Nanobody design against a DUF4387 domain-containing protein

The target is a DUF4387 domain-containing protein from Pseudomonadota, and the sequence used here may be a single domain of it.

Target sequence: MANLRDKVFKIRSKNAGPFTVTVDIFCRNQTNLKRILGLLDGDILSRLYNVEKDNFEIFEVPDLNVMKISFPRTHIQGSRLDRDMHGAQFAELLNEMELPDNF

Starting nanobody (VHH): EVQLVESGGGLVQPGGSLRLSCVGSGRTVRLLLVGWYRQAPGQEPEFLARITYYGTAKYADSVKGRFTISRDLAKSTVYLQMDYLKPEDTAVYYCNAVAAGEDTEAWGQGTQVTVSS

A model of the two together, with the target as the first chain:
């Protein structure tokens, strides 16, 4: 069973200040980017990150084959549930996401 | 491979409506990102709308409020509802998709829409 990490070049996340997270999905080429954009929408992201779907900002950087996702943190930086003060754990949730068969 | 077939084009008066369909067929047909484009003679192709597998839509500013994209996953079909049509909407309309298990983008052959009194 394939995970999202296996179907893209890499996924990186970071804090953009204490209240915002940015996640970058680096895709291998434009077809790969379009497939990822077709799969990852606000409903899936809302369930994954426990953030209202309208609070996600999704951007494409086509020249770099990147999908960029920005959203508010659901836990204050430094809380017990925030075990990664640099925000890298948000990328790991996407990396470990299981893909549908034959993606 | 996936094949796409557009239908629903035709002649309509200004202010009228049309609903275009894009049907996917092939060995395994799970369309992920599906979009509609149009091209008038002598013009570059124009993006109109796209829809994700789970139904999130995005529209070009030129058609926002008049065109609605939707899909039926069970039928592997994506629709473009076009309302308040204007003569400048006259073009050949194409659907485009990337599918699960496919490494390439697929295009339909197009359906003509003509808006004229």
């Amino acid at each position: 069973m394939a995970n999202l990490r296996d179907k893209v070049f890499k996924i990186r996340s970071k804090n953009a200040g204490p209240f915002t997270v940015t996640v970058d999905i680096f895709c291998r080429n434009q077809t790969n980017l379009k497939r990822i954009l077709g799969l990852l929408d606000g409903d899936i992201l809302s369930r994954l990150y426990n953030v209202e779907k309208d609070n996600f900002e999704i951007f494409e950087v086509p020249d770099l084959n990147v999908m960029k996702i920005s959203f508010p943190r659901t836990h204050i930086q430094g809380s017990r549930l925030d075990r990664d003060m640099h925000g890298a754990q948000f990328a790991e949730l996407l990396n470990e996401m299981e893909l549908p068969d034959n993606f | 491979e996936v094949q796409l077939v557009e239908s629903g084009g035709g002649l309509v008066q200004p202010g009228g409506s049309l609903r275009l369909s894009c049907v996917g067929s092939g060995r395994t047909v799970r369309l992920l990102l599906v979009g509609w484009y149009r091209q008038a003679p002598g013009q570059e192709p124009e993006f109109l709308a796209r829809i994700t597998y789970y139904g999130t839509a995005k529209y070009a500013d030129s058609v926002k409020g008049r065109f609605t994209i939707s899909r039926d996953l069970a039928k592997s079909t994506v629709y473009l509802q076009m309302d308040y049509l204007k003569p400048e909407d006259t073009a050949v309309y194409y659907c485009n998709a990337v599918a699960a298990g496919e490494d390439t983008e697929a295009w339909g052959q197009g359906t003509q829409v003509t808006v004229s009194s």

The site centers on a target helix carrying Lys34, Arg35 and Gly38. It extends to target Asp41, Ile44 and Glu60, and to the C-terminal tail ending in Phe103. Numbering is sequential along each chain and follows no antibody scheme.

In the starting design, CDR1 lies against the helix and tail, CDR2 covers target Gly38, Asp41 and Ile44 and reaches Glu60, and CDR3 meets the helix's basic residues and the tail. Each round mutates the template, meaning the best design so far. All structures and binding changes are computed predictions, with nothing measured. Mutated residues always belong to the binder.

Round 1. Thr104→Asn changes a CDR3 residue that only grazes target Thr31. The variant ranks better and becomes the template. Asn104 is just as peripheral, but other contacts shift: binder Arg30 now rests against target Asn102, binder Val98 against target Thr31, and binder Ala100 against target Phe103. Binder Gly101 loses its backbone hydrogen bond with target Asn102. The benefit is probably indirect, arising from how the loop settles.

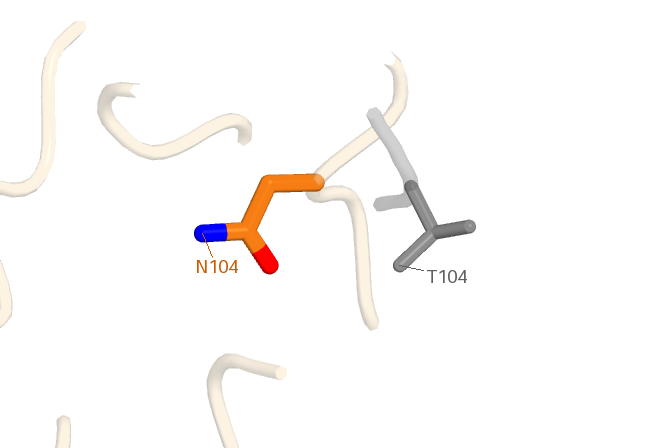
Thr104→Asn, with the old side chain gray and the new one orange; target residues, blue in close-ups, are too distant to be drawn here. The close-ups each come from a single predicted structure, whose polar contacts are dashed; the description keeps to bonds found in a majority of the models.

Round 2. Gly101→Glu and Asp103→Thr move a negative charge along CDR3. Gly101 lightly touches target Arg35, Asn102 and Phe103, while Asp103 brushes target Asn29 and Thr31. Predicted binding is sharply reduced, and the template stays. No reliable pose emerges. The loop may need glycine's small size or flexibility, although the two mutations are not separated here.

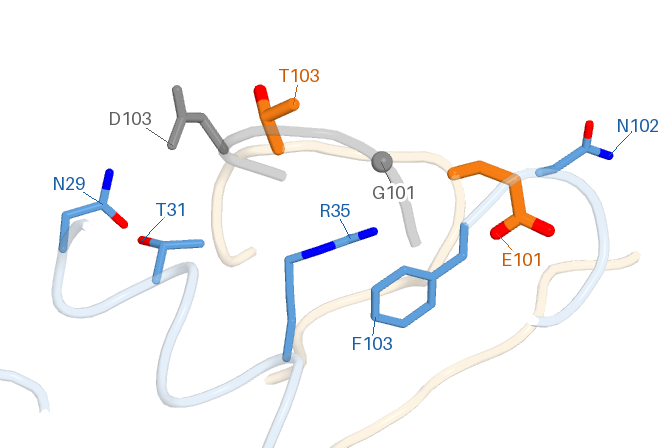
Gly101→Glu and Asp103→Thr, with target Asn29, Thr31, Arg35, Asn102 and Phe103.

Round 3. Leu33→Tyr, Tyr53→Asn and Gly101→Glu alter all three CDRs. Leu33 lies against target Lys34 and Gly38, Tyr53 shares a backbone hydrogen bond with target Gly38, and Gly101 skims target Arg35 and the tail. The combination ranks worse and is dropped. The nanobody docks differently, with Tyr33 on target Glu57 and Phe59, Asn53 lacking a stable partner, and Glu101 just reaching target Lys68. Together the mutations appear to spoil the original fit on the helix.

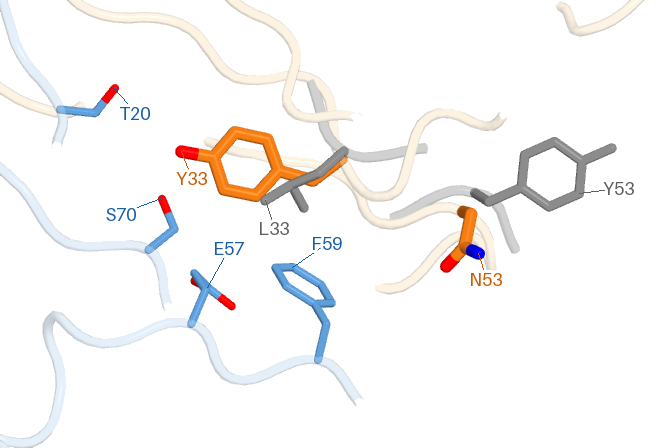
Leu33→Tyr and Tyr53→Asn, with the old binder laid onto the new pose beside target Thr20, Glu57, Phe59 and Ser70.

Round 4. Arg30→Gln in CDR1 accompanies Gly101→Asp and Glu105→Ala in CDR3. Arg30 hydrogen-bonds to the backbone of target Asp101 and leans on target Asn102, and Gly101 sits by the same tail. Glu105 hydrogen-bonds to target Thr31 and forms a salt bridge with target Lys34. The result is a large predicted loss, so none is kept. The variant cannot be placed with confidence. Removing polar anchors on both tail and helix could explain this, as could replacing the glycine.

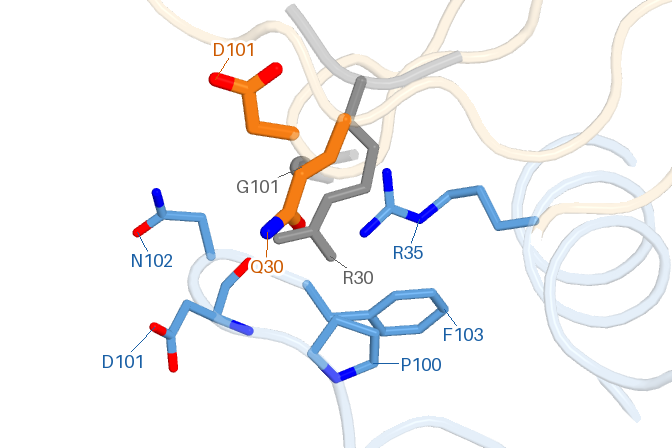
Arg30→Gln and Gly101→Asp, with target Arg35 and Pro100 through Phe103.

Round 5. Thr52→Met lengthens a CDR2 side chain that sits against target Gly38. Predicted affinity falls steeply, and threonine stays. There is no dependable pose to inspect. A glycine lets a partner come close to the helix backbone, and methionine is probably too long for that space.

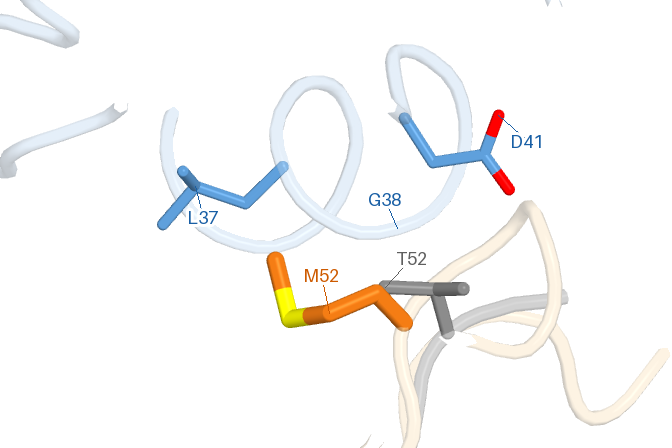
Thr52→Met laid onto the earlier design's pose, with target Leu37, Gly38 and Asp41.

Round 6. Ala100→Ile enlarges a CDR3 residue in contact with target Phe103. Predicted binding is essentially unchanged, and the template keeps alanine. Ile100 also reaches target Pro100, binder Ala99 and Glu102 gain backbone hydrogen bonds to target Arg35, and binder Glu105 settles against target Lys34. However, the Arg30 and Val98 packing gained in round 1 disappears, as does a salt bridge from binder Glu102 to target Lys7. The gains and losses plausibly cancel.

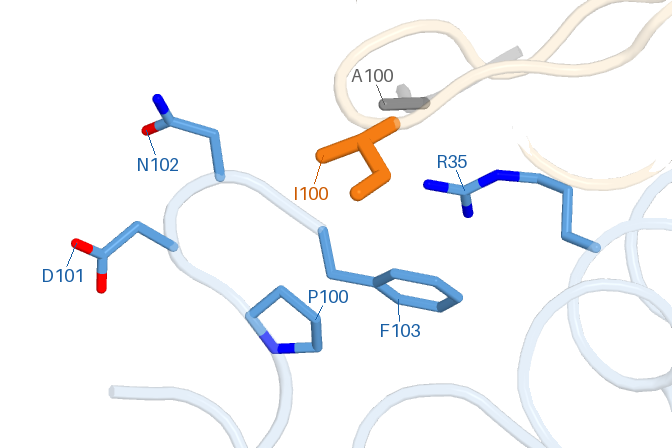
Ala100→Ile, with target Arg35 and Pro100 through Phe103.

Round 7. Gly55→Gln adds a side chain where CDR2 grazes target Asp41. This variant is predicted to bind worse and is set aside. Gln55 finds no consistent partner, and binder Arg30 no longer rests on target Asn102. The contacts explain little, though a long side chain may suit this turn poorly.

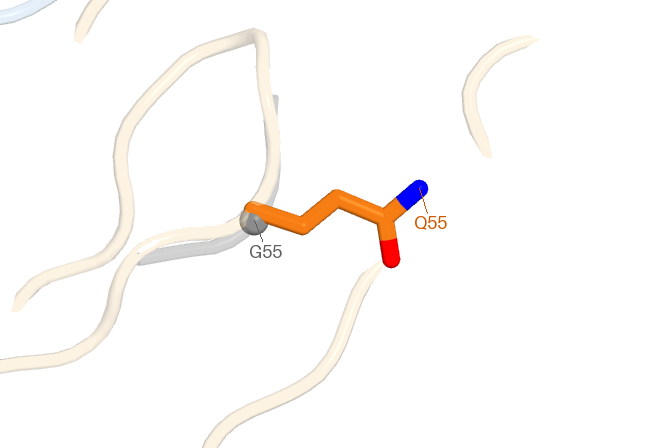
Gly55→Gln, with no target residue near enough to be drawn.

Round 8. Val98→Asp puts a charge at a CDR3 position nestled against target Thr31, Lys34 and Arg35. It ranks far worse, and valine is retained. No trustworthy pose results. An acid might seem suited to basic neighbors, but valine probably covers the hydrocarbon stems of their side chains, where a carboxylate would shed water without necessarily reaching their charged tips.

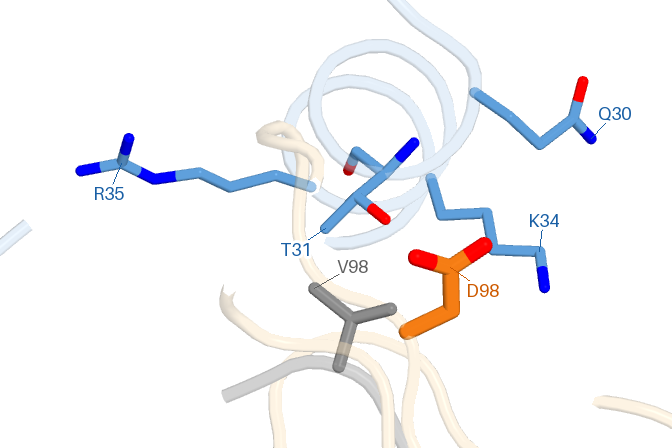
Val98→Asp laid onto the earlier design's pose, with target Gln30, Thr31, Lys34 and Arg35.

Round 9. Leu33→Asp and Thr52→Tyr change two residues lying over target Gly38, with Leu33 also touching target Lys34. Predicted binding is greatly reduced, and both are discarded. The docking is unresolved. Aspartate brings charge to a nonpolar contact and tyrosine brings bulk to a close one, so either could be responsible.

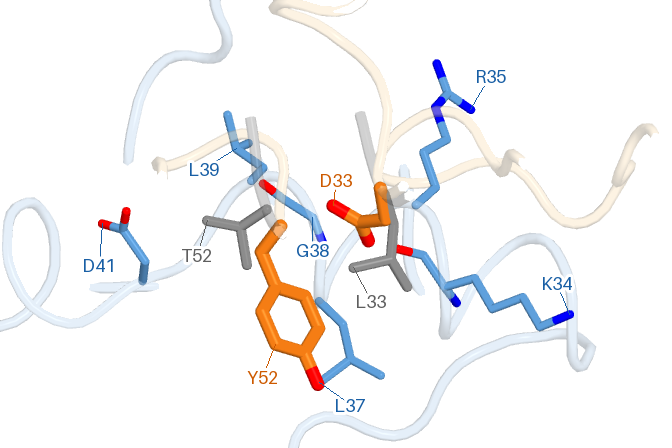
Leu33→Asp and Thr52→Tyr laid onto the earlier design's pose, with target Lys34, Arg35, Leu37, Gly38, Leu39 and Asp41.

Round 10. Ala100→Phe is paired with Asp103→Thr. Ala100 contacts target Phe103, while Asp103 only skims target Asn29 and Thr31. Predicted affinity rises, and both mutations enter the template. Phe100 spreads across target Pro100, Asn102 and Phe103, whereas Thr103 stays marginal. Backbone hydrogen bonds form from binder Ala99 and Glu102 to target Arg35, and from binder Gly101 to target Asn102. The contacts lost in round 6 are lost here too. A broad ring suits proline and aromatic surfaces, which makes tail packing a plausible explanation, but removing the aspartate may also contribute.

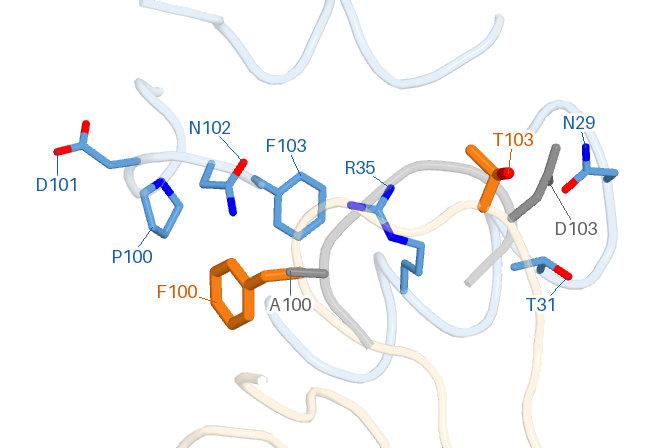
Ala100→Phe and Asp103→Thr, with target Asn29, Thr31, Arg35 and Pro100 through Phe103.

Round 11. Thr52→Met is tried on the new template, where Thr52 lies against target Gly38 and Asp41 and hydrogen-bonds to the latter. The predicted loss is again large, and the template stands. No convincing pose is found. The repeat suggests a local requirement, since methionine needs more room and cannot replace the hydroxyl's hydrogen bond.

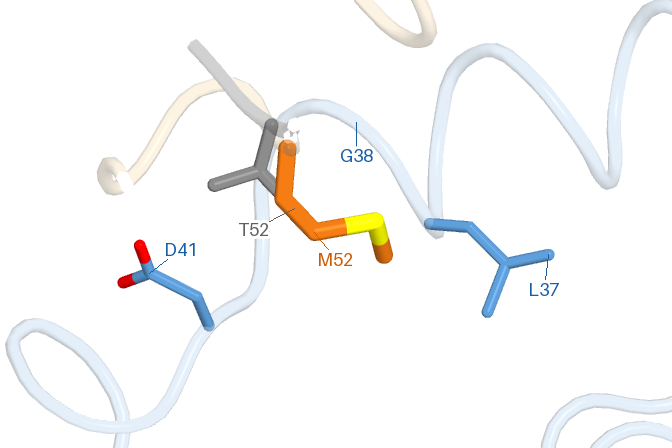
Thr52→Met overlaid on the earlier design's pose, beside target Leu37, Gly38 and Asp41.

Round 12. Arg30→Leu, Tyr54→Phe and Gly55→Ser come together. Arg30 hydrogen-bonds to the backbone of target Asp101, Tyr54 covers target Leu39, Asp41 and Ile44, and Gly55 brushes target Asp41. The variant is predicted to bind far worse and goes no further. Its placement is uncertain. Leucine cannot make arginine's side-chain bond to the tail, and phenylalanine lacks tyrosine's hydroxyl, but the share of each mutation is unknown.

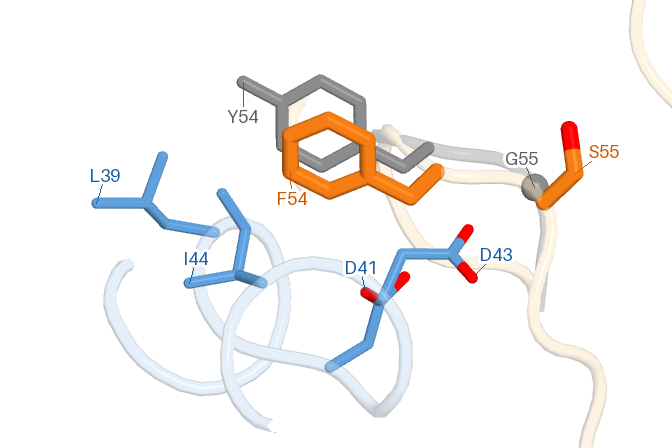
Tyr54→Phe and Gly55→Ser, with target Leu39, Asp41, Asp43 and Ile44.

Round 13. Tyr53→Arg and Tyr54→Ile replace neighboring CDR2 aromatics. Tyr53 bonds backbone to backbone with target Gly38, and Tyr54 rests on target Leu39, Asp41 and Ile44. The pair ranks far worse, so both tyrosines remain. No pose is well supported. Arginine could in principle keep a backbone bond, which suggests that the cost lies in lost ring packing or an altered loop shape.

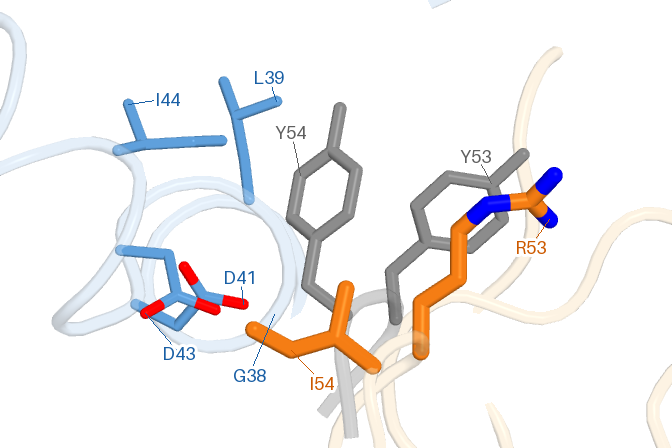
Tyr53→Arg and Tyr54→Ile, with target Gly38, Leu39, Asp41, Asp43 and Ile44.

Round 14. Gly55→Ser joins Glu102→Ser and Glu105→Asp. Gly55 grazes target Asp41, Glu102 makes a backbone hydrogen bond to target Arg35, and Glu105 lies along target Lys34 in a salt bridge. Predicted binding is improved, and all three are carried forward. Asp105 keeps the salt bridge, Ser55 remains peripheral, and Ser102 only lightly touches target Thr31 and Arg35. Binder Tyr54 loses its packing with target Asp41, and binder Gly101 its bond with target Asn102. These contacts do not explain the gain, though the shorter acid may give up less freedom in pairing with the lysine.

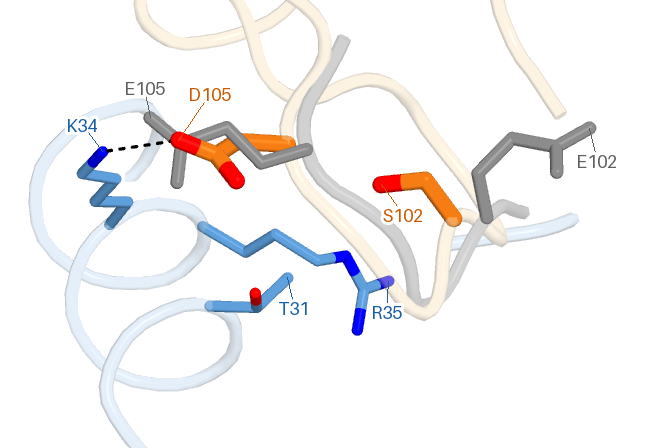
Glu105→Asp and Glu102→Ser, with target Thr31, Lys34 and Arg35.

Round 15. Leu32→Phe introduces a ring at a CDR1 position touching target Arg35 and Phe103. Predicted affinity falls sharply, and leucine is kept. The complex has no reliable arrangement. Leucine seems to fit where helix and tail meet, a space that may not admit a wider, stiffer side chain.

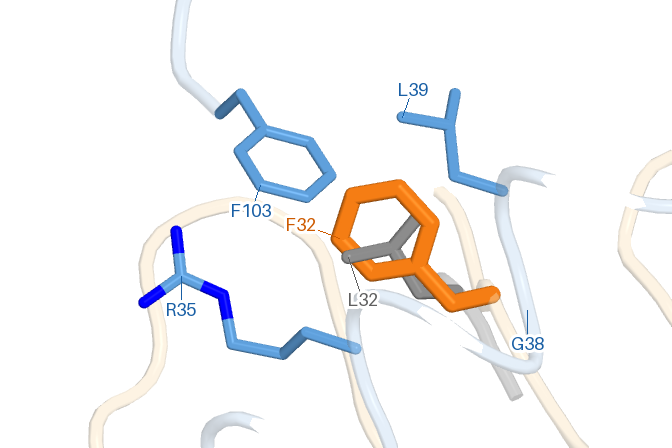
Leu32→Phe, with target Arg35, Gly38, Leu39 and Phe103.

Round 16. Thr103→Asp and Asp105→Ala relocate an acid within CDR3. Thr103 skims target Thr31, and Asp105 pairs with target Lys34. The variant ranks far worse and is not adopted. Asp103 makes a backbone hydrogen bond to target Thr31, and binder Gly101 regains its bond with target Asn102, but Ala105 merely brushes target Thr31. Since earlier templates accommodate Asp103, the missing salt bridge is the likelier cause.

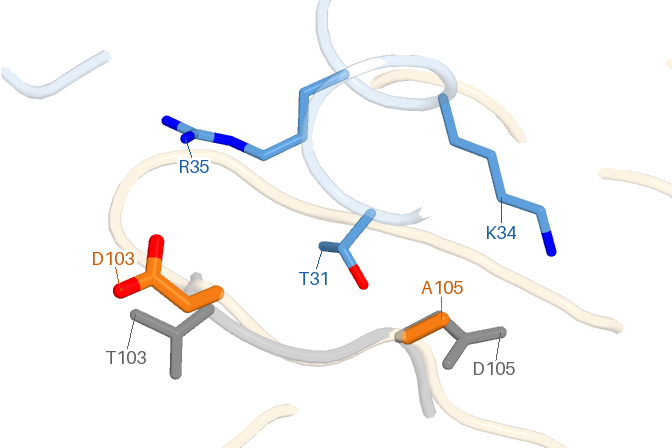
Thr103→Asp and Asp105→Ala, with target Thr31, Lys34 and Arg35.

Round 17. Gly101→His changes only the glycine that lightly touches target Arg35, Asn102 and Phe103. The outcome is a predicted loss, leaving the template as it is. His101 lies against target Asn102 and Phe103 and hydrogen-bonds to the former's backbone, while binder Ala99 loses its backbone bond to target Arg35. The new contacts may come at the expense of a loop shape that glycine permits, consistent with rounds 2 to 4.

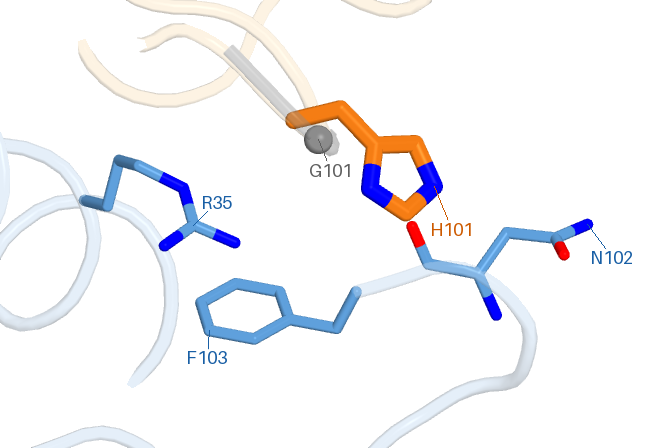
Gly101→His, with target Arg35, Asn102 and Phe103.

Round 18. Phe100→Ala, Gly101→Ser and Asp105→Ala all fall in CDR3. Phe100 covers target Pro100, Asn102 and Phe103, Gly101 sits by target Arg35 and the tail, and Asp105 bridges to target Lys34. This design is predicted to bind far worse and is not kept. It finds no clear pose, plausibly because tail packing, loop flexibility and charge pairing are reduced at once.

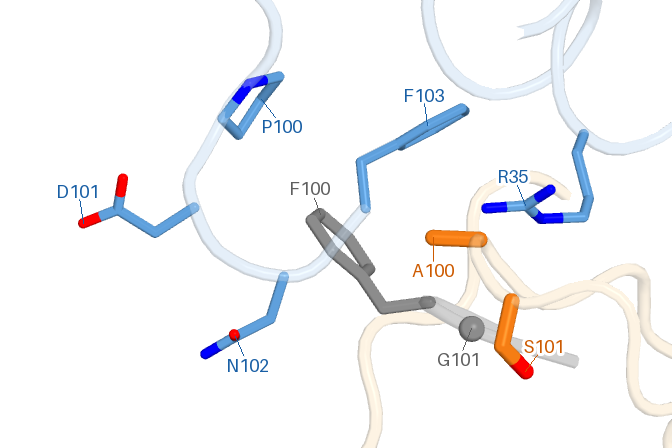
Phe100→Ala and Gly101→Ser laid onto the earlier design's pose, with target Arg35 and Pro100 through Phe103.

The best design overall is the template from round 14, carrying Gly55→Ser, Ala100→Phe, Glu102→Ser, Asp103→Thr, Thr104→Asn and Glu105→Asp. It ranks far better than the start, and its interface is predicted with confidence.

Final nanobody: EVQLVESGGGLVQPGGSLRLSCVGSGRTVRLLLVGWYRQAPGQEPEFLARITYYSTAKYADSVKGRFTISRDLAKSTVYLQMDYLKPEDTAVYYCNAVAFGSTNDAWGQGTQVTVSS

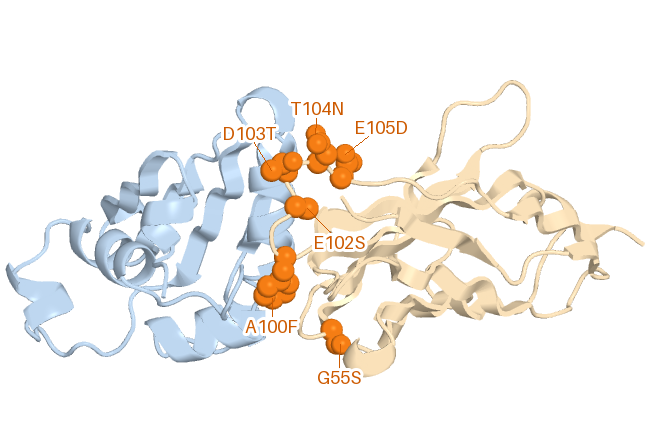
The whole final complex, with the target pale blue, the binder pale orange and the side chains that differ from the start as orange spheres.

Against this target, the predictions favor modest aliphatic side chains on the helix, bordered by polar anchors. Binder Leu32, Leu33 and Val98 cover target Lys34, Arg35 and Gly38. An acid at binder position 105 pairs with target Lys34, which also hydrogen-bonds to binder Asn96, while binder Ala99 makes a backbone bond to target Arg35.

In CDR2, they favor a small hydroxyl-bearing residue at position 52, where threonine joins binder Thr56 in bonding to target Asp41. Binder Tyr53 holds the backbone of target Gly38, and binder Tyr54 covers target Leu39 and Ile44. Binder Arg50 pairs with target Glu60, although positions 50, 56, 96 and 99 are untested. At the target's tail, the favored arrangement has binder Arg30 bonding to the backbone, an aromatic ring at binder position 100 (tested only together with Thr103) and glycine at 101.

The predictions argue against extra bulk at binder positions 32 and 52, an acid at 98, a long side chain at 55 and replacement of Gly101. Every variant lacking the acid at 105 also ranks far worse, though each carries other mutations. The predicted gains all involve adjusting CDR3 while preserving the helix packing and the salt bridge to target Lys34.